Q: The target is a LytTR family transcriptional regulator from Absicoccus porci, possibly a single domain of it: MKVVYEQVHEMEEESAYIRAVEKTSTIQSAIDLLKSGDGVIWCRHQNKIIRIPMHQIYYVESVDKHTYVYLMNTWYETKHRLYELENVLDPLFARCSKAMIINLRKVKQVQYEMGGRMRAELFNGEEVIISRSYVKEIKRRLDL

The starting nanobody, numbered sequentially along its chain, is: EVQLVESGGGLVQAGGSLRLSCVASGITFGNFKHAWYRQPPGNERDWVATISFNGQPYADSVKGRFTVSRDNAKNTLYLQMNSLEPEDTATYYCWDQRKEIWGQGTLVTVSS

A model of the two together, with the target as the first chain:
């Protein structure tokens, strides 16, 4: 199959077109991969309700019954509870503590920390702690 | 040894302002999360504000009146408290995510 990449202006909508004689399992897998980043979480910003694409989310944290969704350089509040988000967020999100869900795509590096914990640096430079009881699963997910 | 030391508390009249400081020793803050909590007399410790690399969420009761900030070069976390109300009377604690430790607290008393 011929594949062509074209960079578009940052204000333009991104898209993909696939032309094939039939939809093979390989083509279906590519379609599924491209669509996996299209999920959204509804959040509040000032007096507006906005859609936040899951692929932009770095992590989600619960504090005092408030749930915050953190992006590269900003954050929003959502009415969803952390346990609800575990059921909605795609498989590359993982719980890293009782109060936090991390997007594993955004993890730049990890290192060991005291007390059986791990320290994760995200691609935006933010650092978070992976609690002891979550380290084994996170390491498995990252193939460590 | 790792320690957090809060300071800047005191007695203030309603409508007044205070700035609290929390100095860390034995660690560097880095880009980890830090937070302020407060414990009113005879009550549970309540979350006040968090500072992270990209966000500064506040409890509803203090939003618009309190501002959290930090100076990583000085290993110091700040809480600017404006338009203080008697309900803000509490012992204020800072919290460090990396070590999961608390300071000893600084008392703020707001008189009517």
């Amino acid at each position: 199959m011929k594949v062509v990449y074209e960079q578009v202006h940052e204000m333009e909508e991104e898209s993909a077109y696939i032309r094939a004689v039939e939809k093979t399992s390989t083509i279906q897998s590519a379609i599924d991969l491209l669509k996996s980043g299209d999920g959204v979480i509804w959040c509040r910003h000032q007096n507006k309700i906005i859609r936040i694409p899951m692929h932009q989310i770095y992590y989600v944290e619960s504090v005092d019954k408030h749930t915050y969704v953190y992006l590269m350089n900003t954050w929003y509040e959502t009415k969803h509870r952390l346990y609800e988000l575990e059921n909605v967020l795609d498989p590359l999100f993982a719980r890293c503590s009782k109060a936090m869900i991390i997007n594993l795509r955004k993890v730049k590096q990890v290192q060991y920390e005291m007390g059986g914990r791990m320290r994760a640096e995200l691609f935006n430079g933010e650092e978070v702690i992976i609690s002891r009881s979550y380290v084994k699963e996170i390491k498995r997910r990252l193939d460590l | 040894e790792v320690q957090l030391v809060e300071s800047g508390g005191g007695l203030v009249q309603a409508g007044g302002s205070l700035r609290l400081s929390c100095v860390a020793s034995g660690i560097t803050f880095g880009n980890f999360k830090h937070a302020w909590y407060r414990q009113p007399p005879g009550n549970e410790r309540d979350w006040v504000a968090t500072i992270s690399f990209n966000g500064q969420p506040y409890a509803d009761s203090v939003k618009g009146r309190f501002t959290v900030s930090r100076d990583n070069a000085k290993n110091t976390l700040y809480l600017q408290m404006n338009s203080l109300e008697p309900e803000d009377t509490a012992t204020y604690y800072c919290w460090d995510q990396r070590k999961e430790i608390w300071g000893q607290g600084t008392l703020v008393t707001v008189s009517s």

A: All structures and effects on binding described here come from computer predictions, not laboratory measurements.

Q: What happens with R98D and E100Y together, in the binder's CDR3?

A: The predicted effect is strongly negative, and the model can no longer place the binder reliably. R98 forms a salt bridge with target E113, while binder E100 only grazes target R117. Aspartate would put a negative charge near E113, a plausible problem, but this variant cannot separate the two swaps.

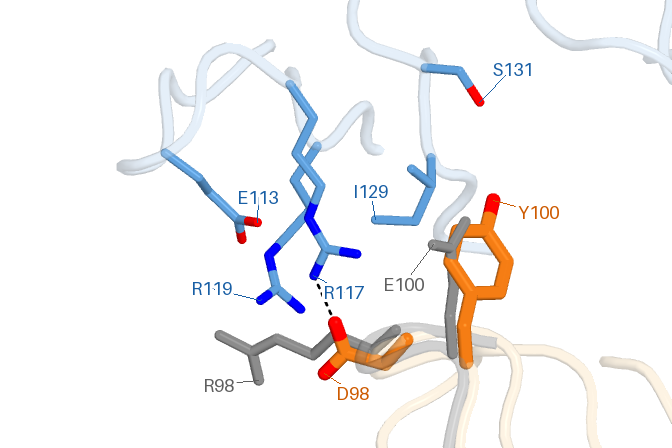
R98D and E100Y near target E113, R117 and R119, with old side chains gray, new ones orange and target residues blue. These views use one predicted model apiece and draw its polar contacts as dashes; the text counts only contacts that most of the models share.

Q: What about K99Y, in the same loop?

A: The predicted effect is large and positive, so this becomes the running best. The lysine brushes target E113 and M114, and the tyrosine makes no consistent contact. Elsewhere, binder N54 gains a hydrogen bond to the backbone of target M72. These contacts do little to explain so large a gain.

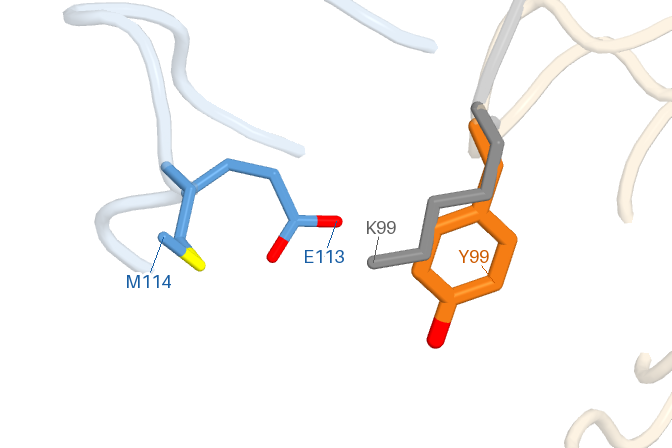
K99Y beside target E113 and M114.

Q: With Y99 in place, how does F32N in CDR1 fare?

A: Its predicted effect is negative. The phenylalanine lies against target R119, E127 and I129, whereas asparagine keeps only E127. Binder R98 picks up contact with R119 and I129, but that apparently cannot replace a broad, nonpolar ring.

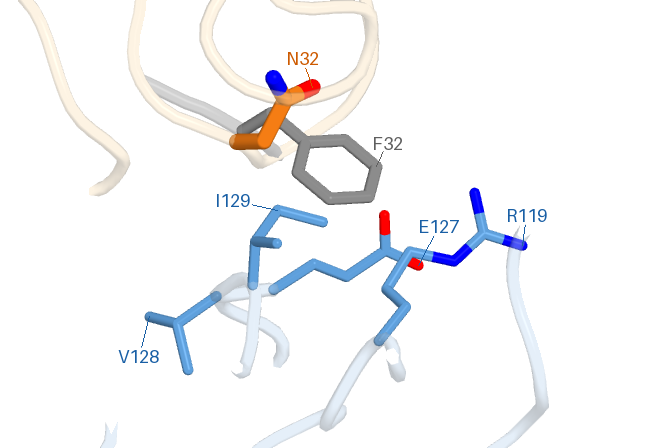
F32N with target R119, E127, V128 and I129.

Q: And K33N, next door?

A: The predicted effect is strongly negative, with no dependable placement of the binder. K33 hydrogen-bonds to target Y59 and Y70 and forms a salt bridge with E61. Asparagine is shorter and uncharged, so it probably cannot sustain that network.

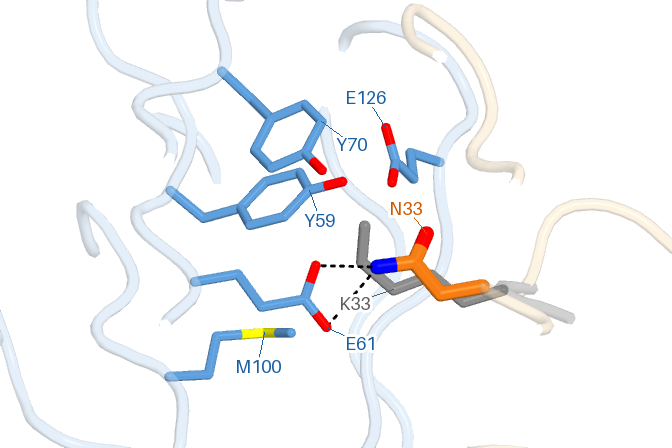
K33N with target Y59, E61, Y70 and E126.

Q: What does P57I do in CDR2?

A: It has a positive predicted effect and joins Y99 in the running best. Proline touches target Y68 and W75, and isoleucine keeps both while adding V63, which suggests a fuller fit to this hydrophobic patch. Binder F32 also gains target V128, although binder W47 loses target Y68 and N54 loses its bond to M72.

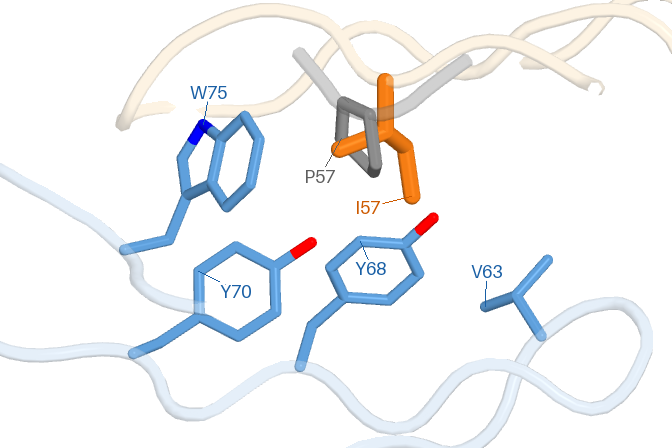
P57I among target V63, Y68 and W75.

Q: How about shortening binder Q97 in CDR3, with Q97N?

A: Here the predicted effect is negative. Glutamine lightly touches target M100, R117, E127, V128 and I129, while asparagine reaches only R117 and I129. Binder F32 also loses V128. The amide is unchanged, so reach may matter, though such faint contacts are thin evidence.

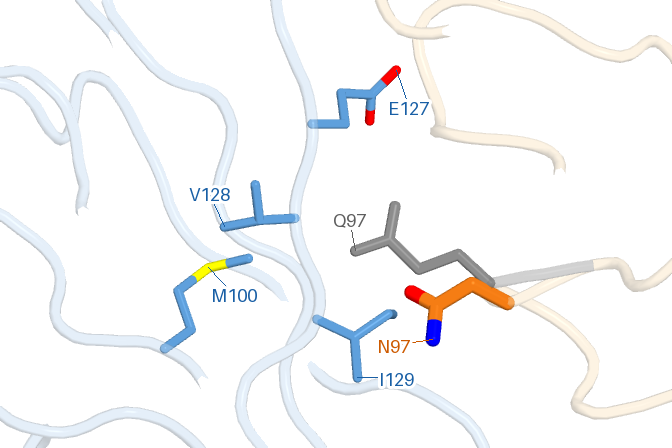
Q97N near target M100, E127, V128 and I129.

Q: What comes of pairing F53T and Q56I in CDR2?

A: The pair has a negative predicted effect. F53 rests against target N124 and E126, but the smaller threonine only skims E126. Either residue at binder position 56 just grazes target W75, and F32 again loses V128. Lost packing at 53 is a likely cause, though neither swap is tested alone.

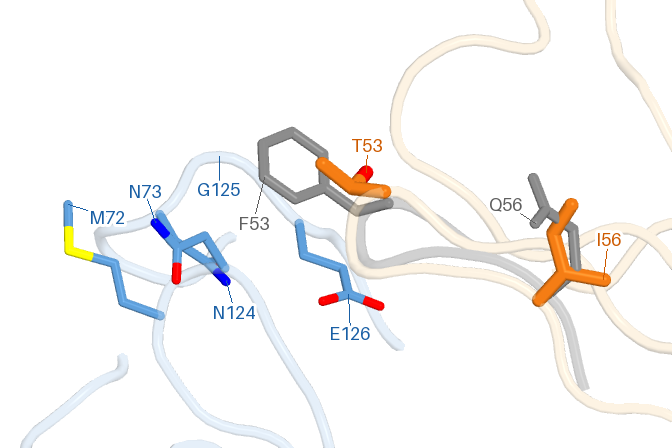
F53T and Q56I, with target N73, N124 and E126.

Q: What does R98N do on its own?

A: The predicted effect is negative. Asparagine preserves the backbone hydrogen bond to target R117 and adds another bond to that residue, but gives up the salt bridge and packing with E113. That pairing seems worth more, even though arginine sits close to the like charge of target R119.

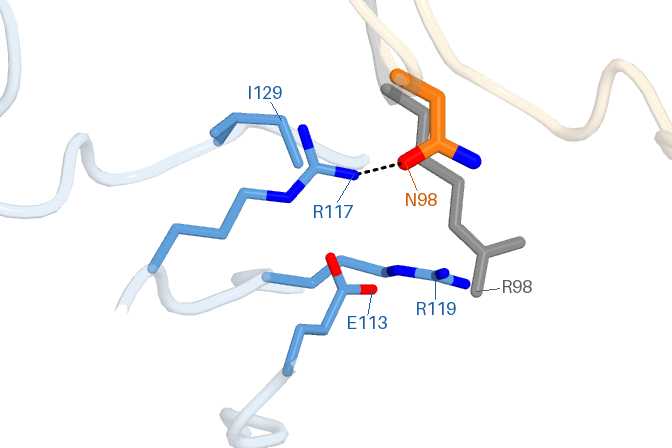
R98N with target E113, R117 and R119.

Q: And Q56N combined with R98G?

A: Together their predicted effect is negative. Binder position 56 goes from grazing target W75 to hydrogen-bonding with it through the backbone. Glycine at 98 retains the backbone bond to target R117 but has no side chain for E113. This fits the result for R98N, although Q56N may contribute.

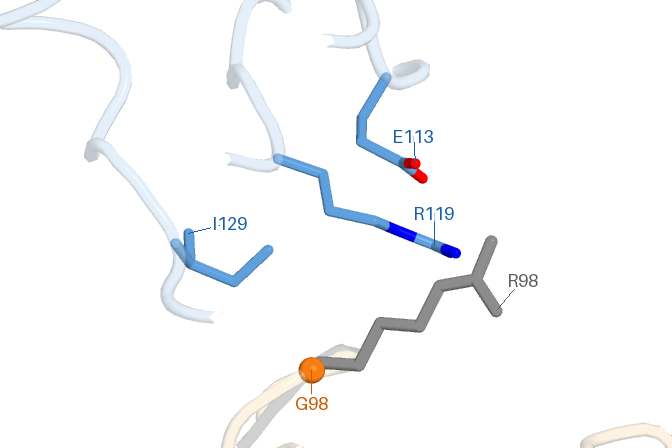
R98G near target E113, R119 and I129.

Q: What if the binder takes a positive charge in CDR1, with F32K?

A: The predicted effect is large and negative, and no trustworthy binding position emerges. In the running best, F32 covers target R119, E127, V128 and I129. Lysine might seem a partner for E127, but it removes the ring and brings charge near R119 and two hydrophobic residues, a probable mismatch.

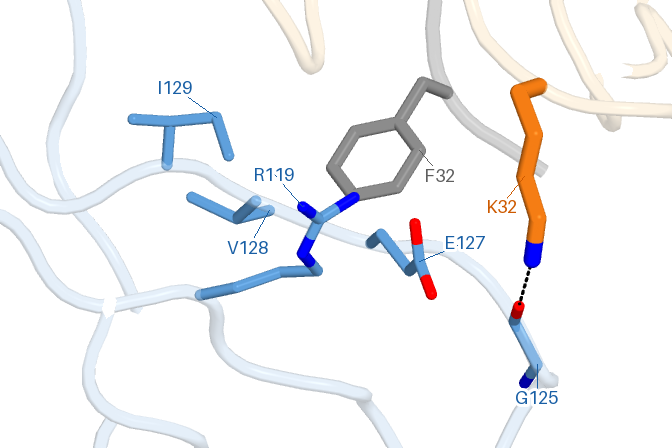
F32K with target R119, E127, V128 and I129.

Q: What does A59R bring to CDR2?

A: Its predicted effect is neutral, so the binder keeps alanine. Both side chains make only glancing contact with target D64. Opposite charges are near each other, yet no salt bridge appears.

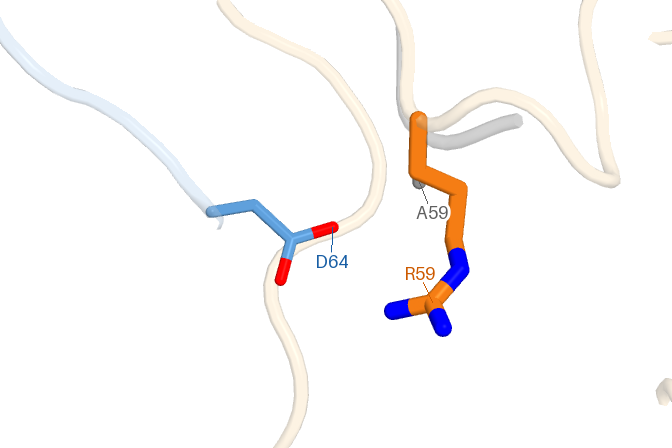
A59R beside target D64.

Q: How does the binder respond to F53Y?

A: The predicted effect is essentially nil, and F53 stays. Tyrosine preserves the packing against target N124 and E126 and adds a hydrogen bond to the N124 backbone. That bond may only repay the cost of taking a hydroxyl away from water.

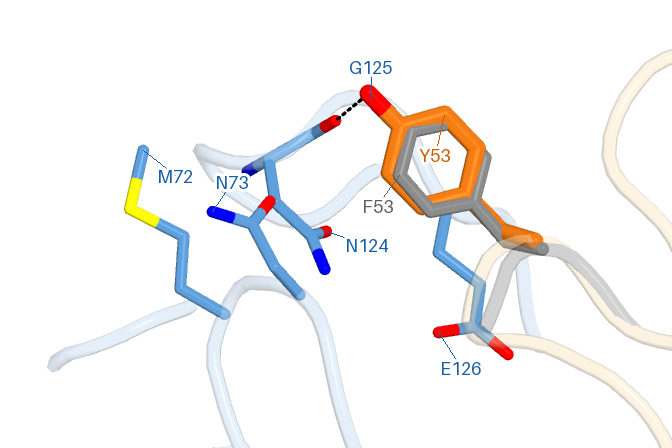
F53Y near target N124, G125 and E126.

Q: What about F53L together with G55M, both in CDR2?

A: The predicted effect is positive, and both swaps enter the running best. Leucine holds target N124 and E126 and adds G125. Where glycine has no lasting contact, methionine lies across target Y70, N73, T74 and W75. Binder S52 gains a hydrogen bond to E126, and Q56 a backbone bond to W75. Meanwhile, binder N54 lets go of target L71 and N73, and F32 of V128. The added nonpolar coverage plausibly helps, but the credit belongs to the pair.

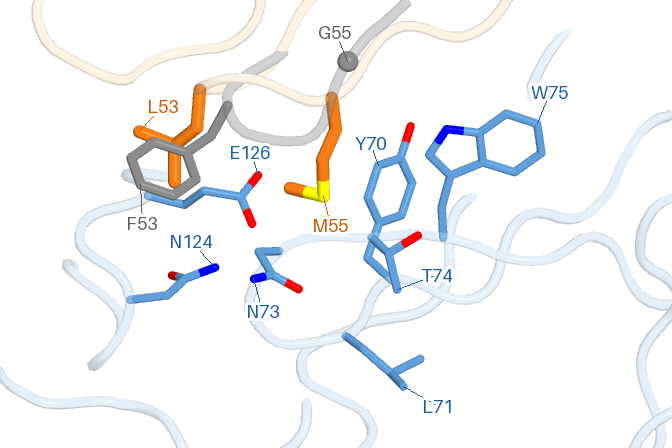
F53L and G55M with target Y70, N73, T74, W75, N124 and E126.

Q: From that design, what does I57S do?

A: It has a strongly negative predicted effect. Isoleucine spans target V63, Y68 and W75, while serine keeps just W75. Binder R98 also loses its packing with E113, and new contacts from F32 to V128 and M55 to E126 do not compensate. A small, polar side chain probably leaves the hydrophobic patch underfilled.

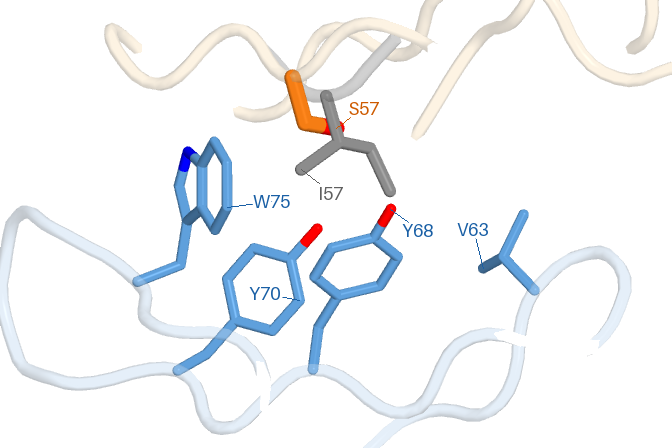
I57S with target V63, Y68 and W75.

Q: And the hydrophobic swaps M55I and I57V?

A: Their combined predicted effect is negative. Isoleucine at 55 touches the same target residues as methionine. Valine at 57 keeps target Y68 and W75 but trades V63 for Y70, and binder S52 gains a hydrogen bond to target Y59. Losing V63 may matter, though the altered shape at 55 could too.

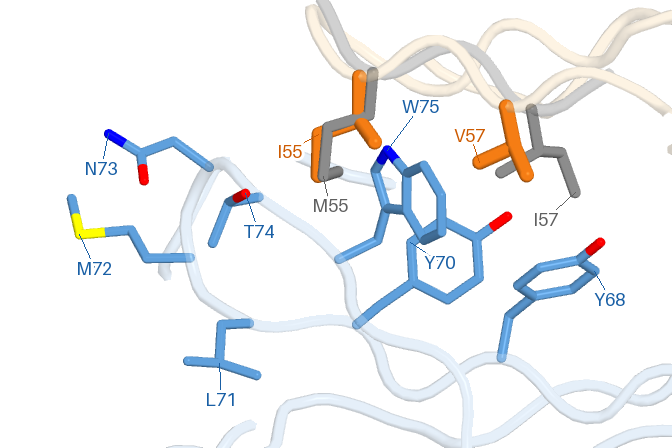
M55I and I57V near target Y68, Y70, N73, T74 and W75.

Q: What follows from L53Q?

A: A large negative effect is predicted. Glutamine stays against target G125 and E126 but loses N124, and binder I57 shifts from V63 to Y70. Binder N31 gains packing with target E127 and N54 bonds to the N124 backbone, without rescuing the variant. Position 53 appears to prefer a sizeable, largely nonpolar side chain that covers N124.

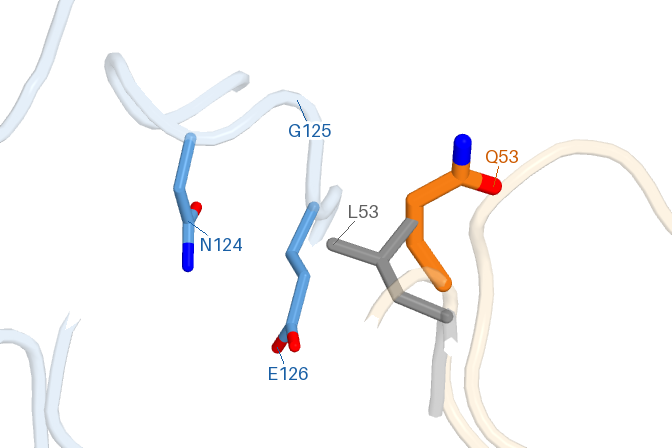
L53Q beside target N124, G125 and E126.

Q: How does a bulkier residue fare in CDR2, with M55W?

A: The predicted effect is strongly negative. Tryptophan keeps target Y70 and W75 and adds packing and a hydrogen bond with E126, but loses N73 and T74. Binder F32 gains V128 and N54 regains N73. However, binder K33 loses its bond to Y70, while N31 and L53 lose packing with G125 and N124, respectively. The rigid ring seems to disturb neighbours that flexible methionine accommodates.

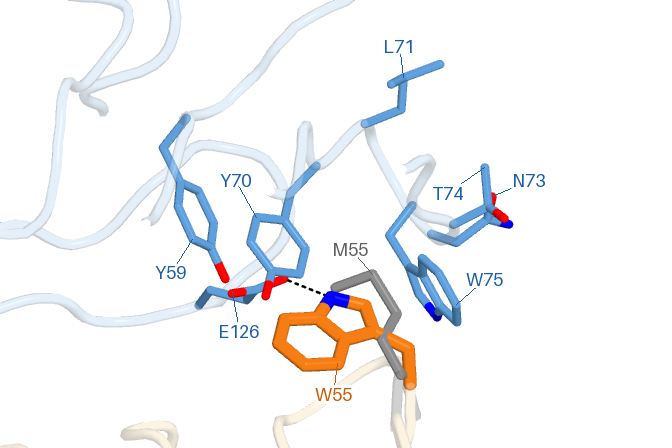
M55W among target Y70, N73, T74, W75 and E126.

Q: What about I57L, which keeps the size but moves the branch?

A: That gives a negative predicted effect. Leucine retains target Y68 and W75 but, like valine, contacts Y70 instead of V63, while binder F32 gains V128. Of the residues tried at 57, only isoleucine reaches V63, suggesting that shape matters as well as hydrophobicity.

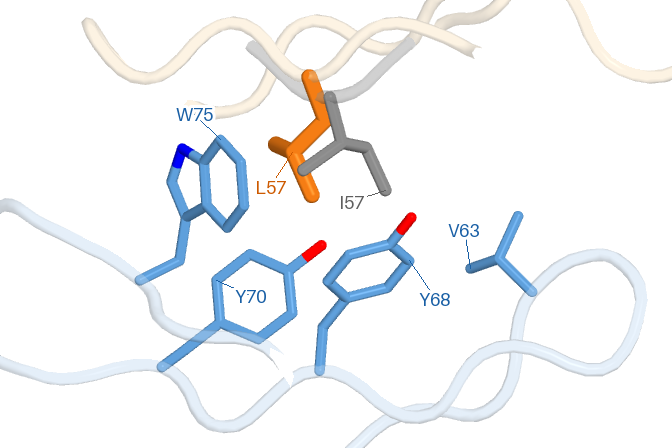
I57L with target V63, Y68, Y70 and W75.

Q: Which design is best overall?

A: The one carrying F53L, G55M, P57I and K99Y. Its predicted effect relative to the start is strongly positive, and its interface is modelled with confidence. The sequence is: EVQLVESGGGLVQAGGSLRLSCVASGITFGNFKHAWYRQPPGNERDWVATISLNMQIYADSVKGRFTVSRDNAKNTLYLQMNSLEPEDTATYYCWDQRYEIWGQGTLVTVSS

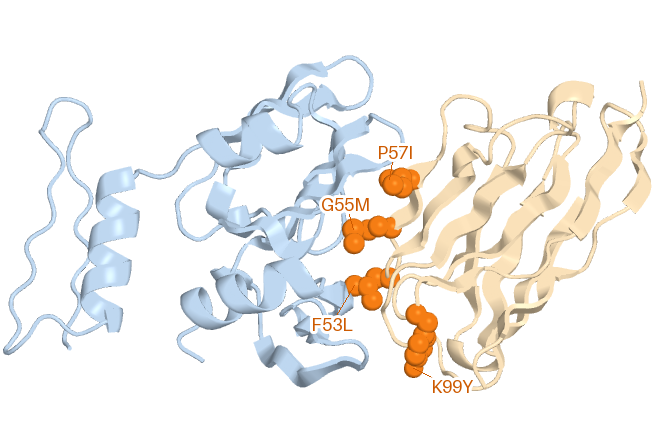
The final complex, with the target pale blue, the binder pale orange and side chains that differ from the start as orange spheres.

Q: What does this target want from a binder?

A: In CDR1, the predictions favor a broad nonpolar ring at 32, against target R119, E127 and I129, and a long, positive lysine at 33 for target Y59, E61 and Y70. Binder N31 hydrogen-bonds to the backbone of target G125 and E127, and framework W47 covers target V63 and D64, though neither is varied.

In CDR2, they favor well-fitted hydrophobic side chains: leucine at 53 over target N124 to E126, paired with methionine at 55 across Y70 and N73 to W75, and isoleucine at 57 reaching V63, Y68 and W75. In CDR3, they favor glutamine over asparagine at 97, arginine at 98 for target E113, and tyrosine at 99. That tyrosine touches target M114 in the final model, though its benefit remains poorly explained.

The predictions argue against polar or charged replacements at 32, removing the charge at 33 or 98, glutamine at 53, tryptophan at 55, and a smaller or differently branched residue at 57. Added hydrogen bonds repeatedly fail to make up for lost packing or a lost salt bridge.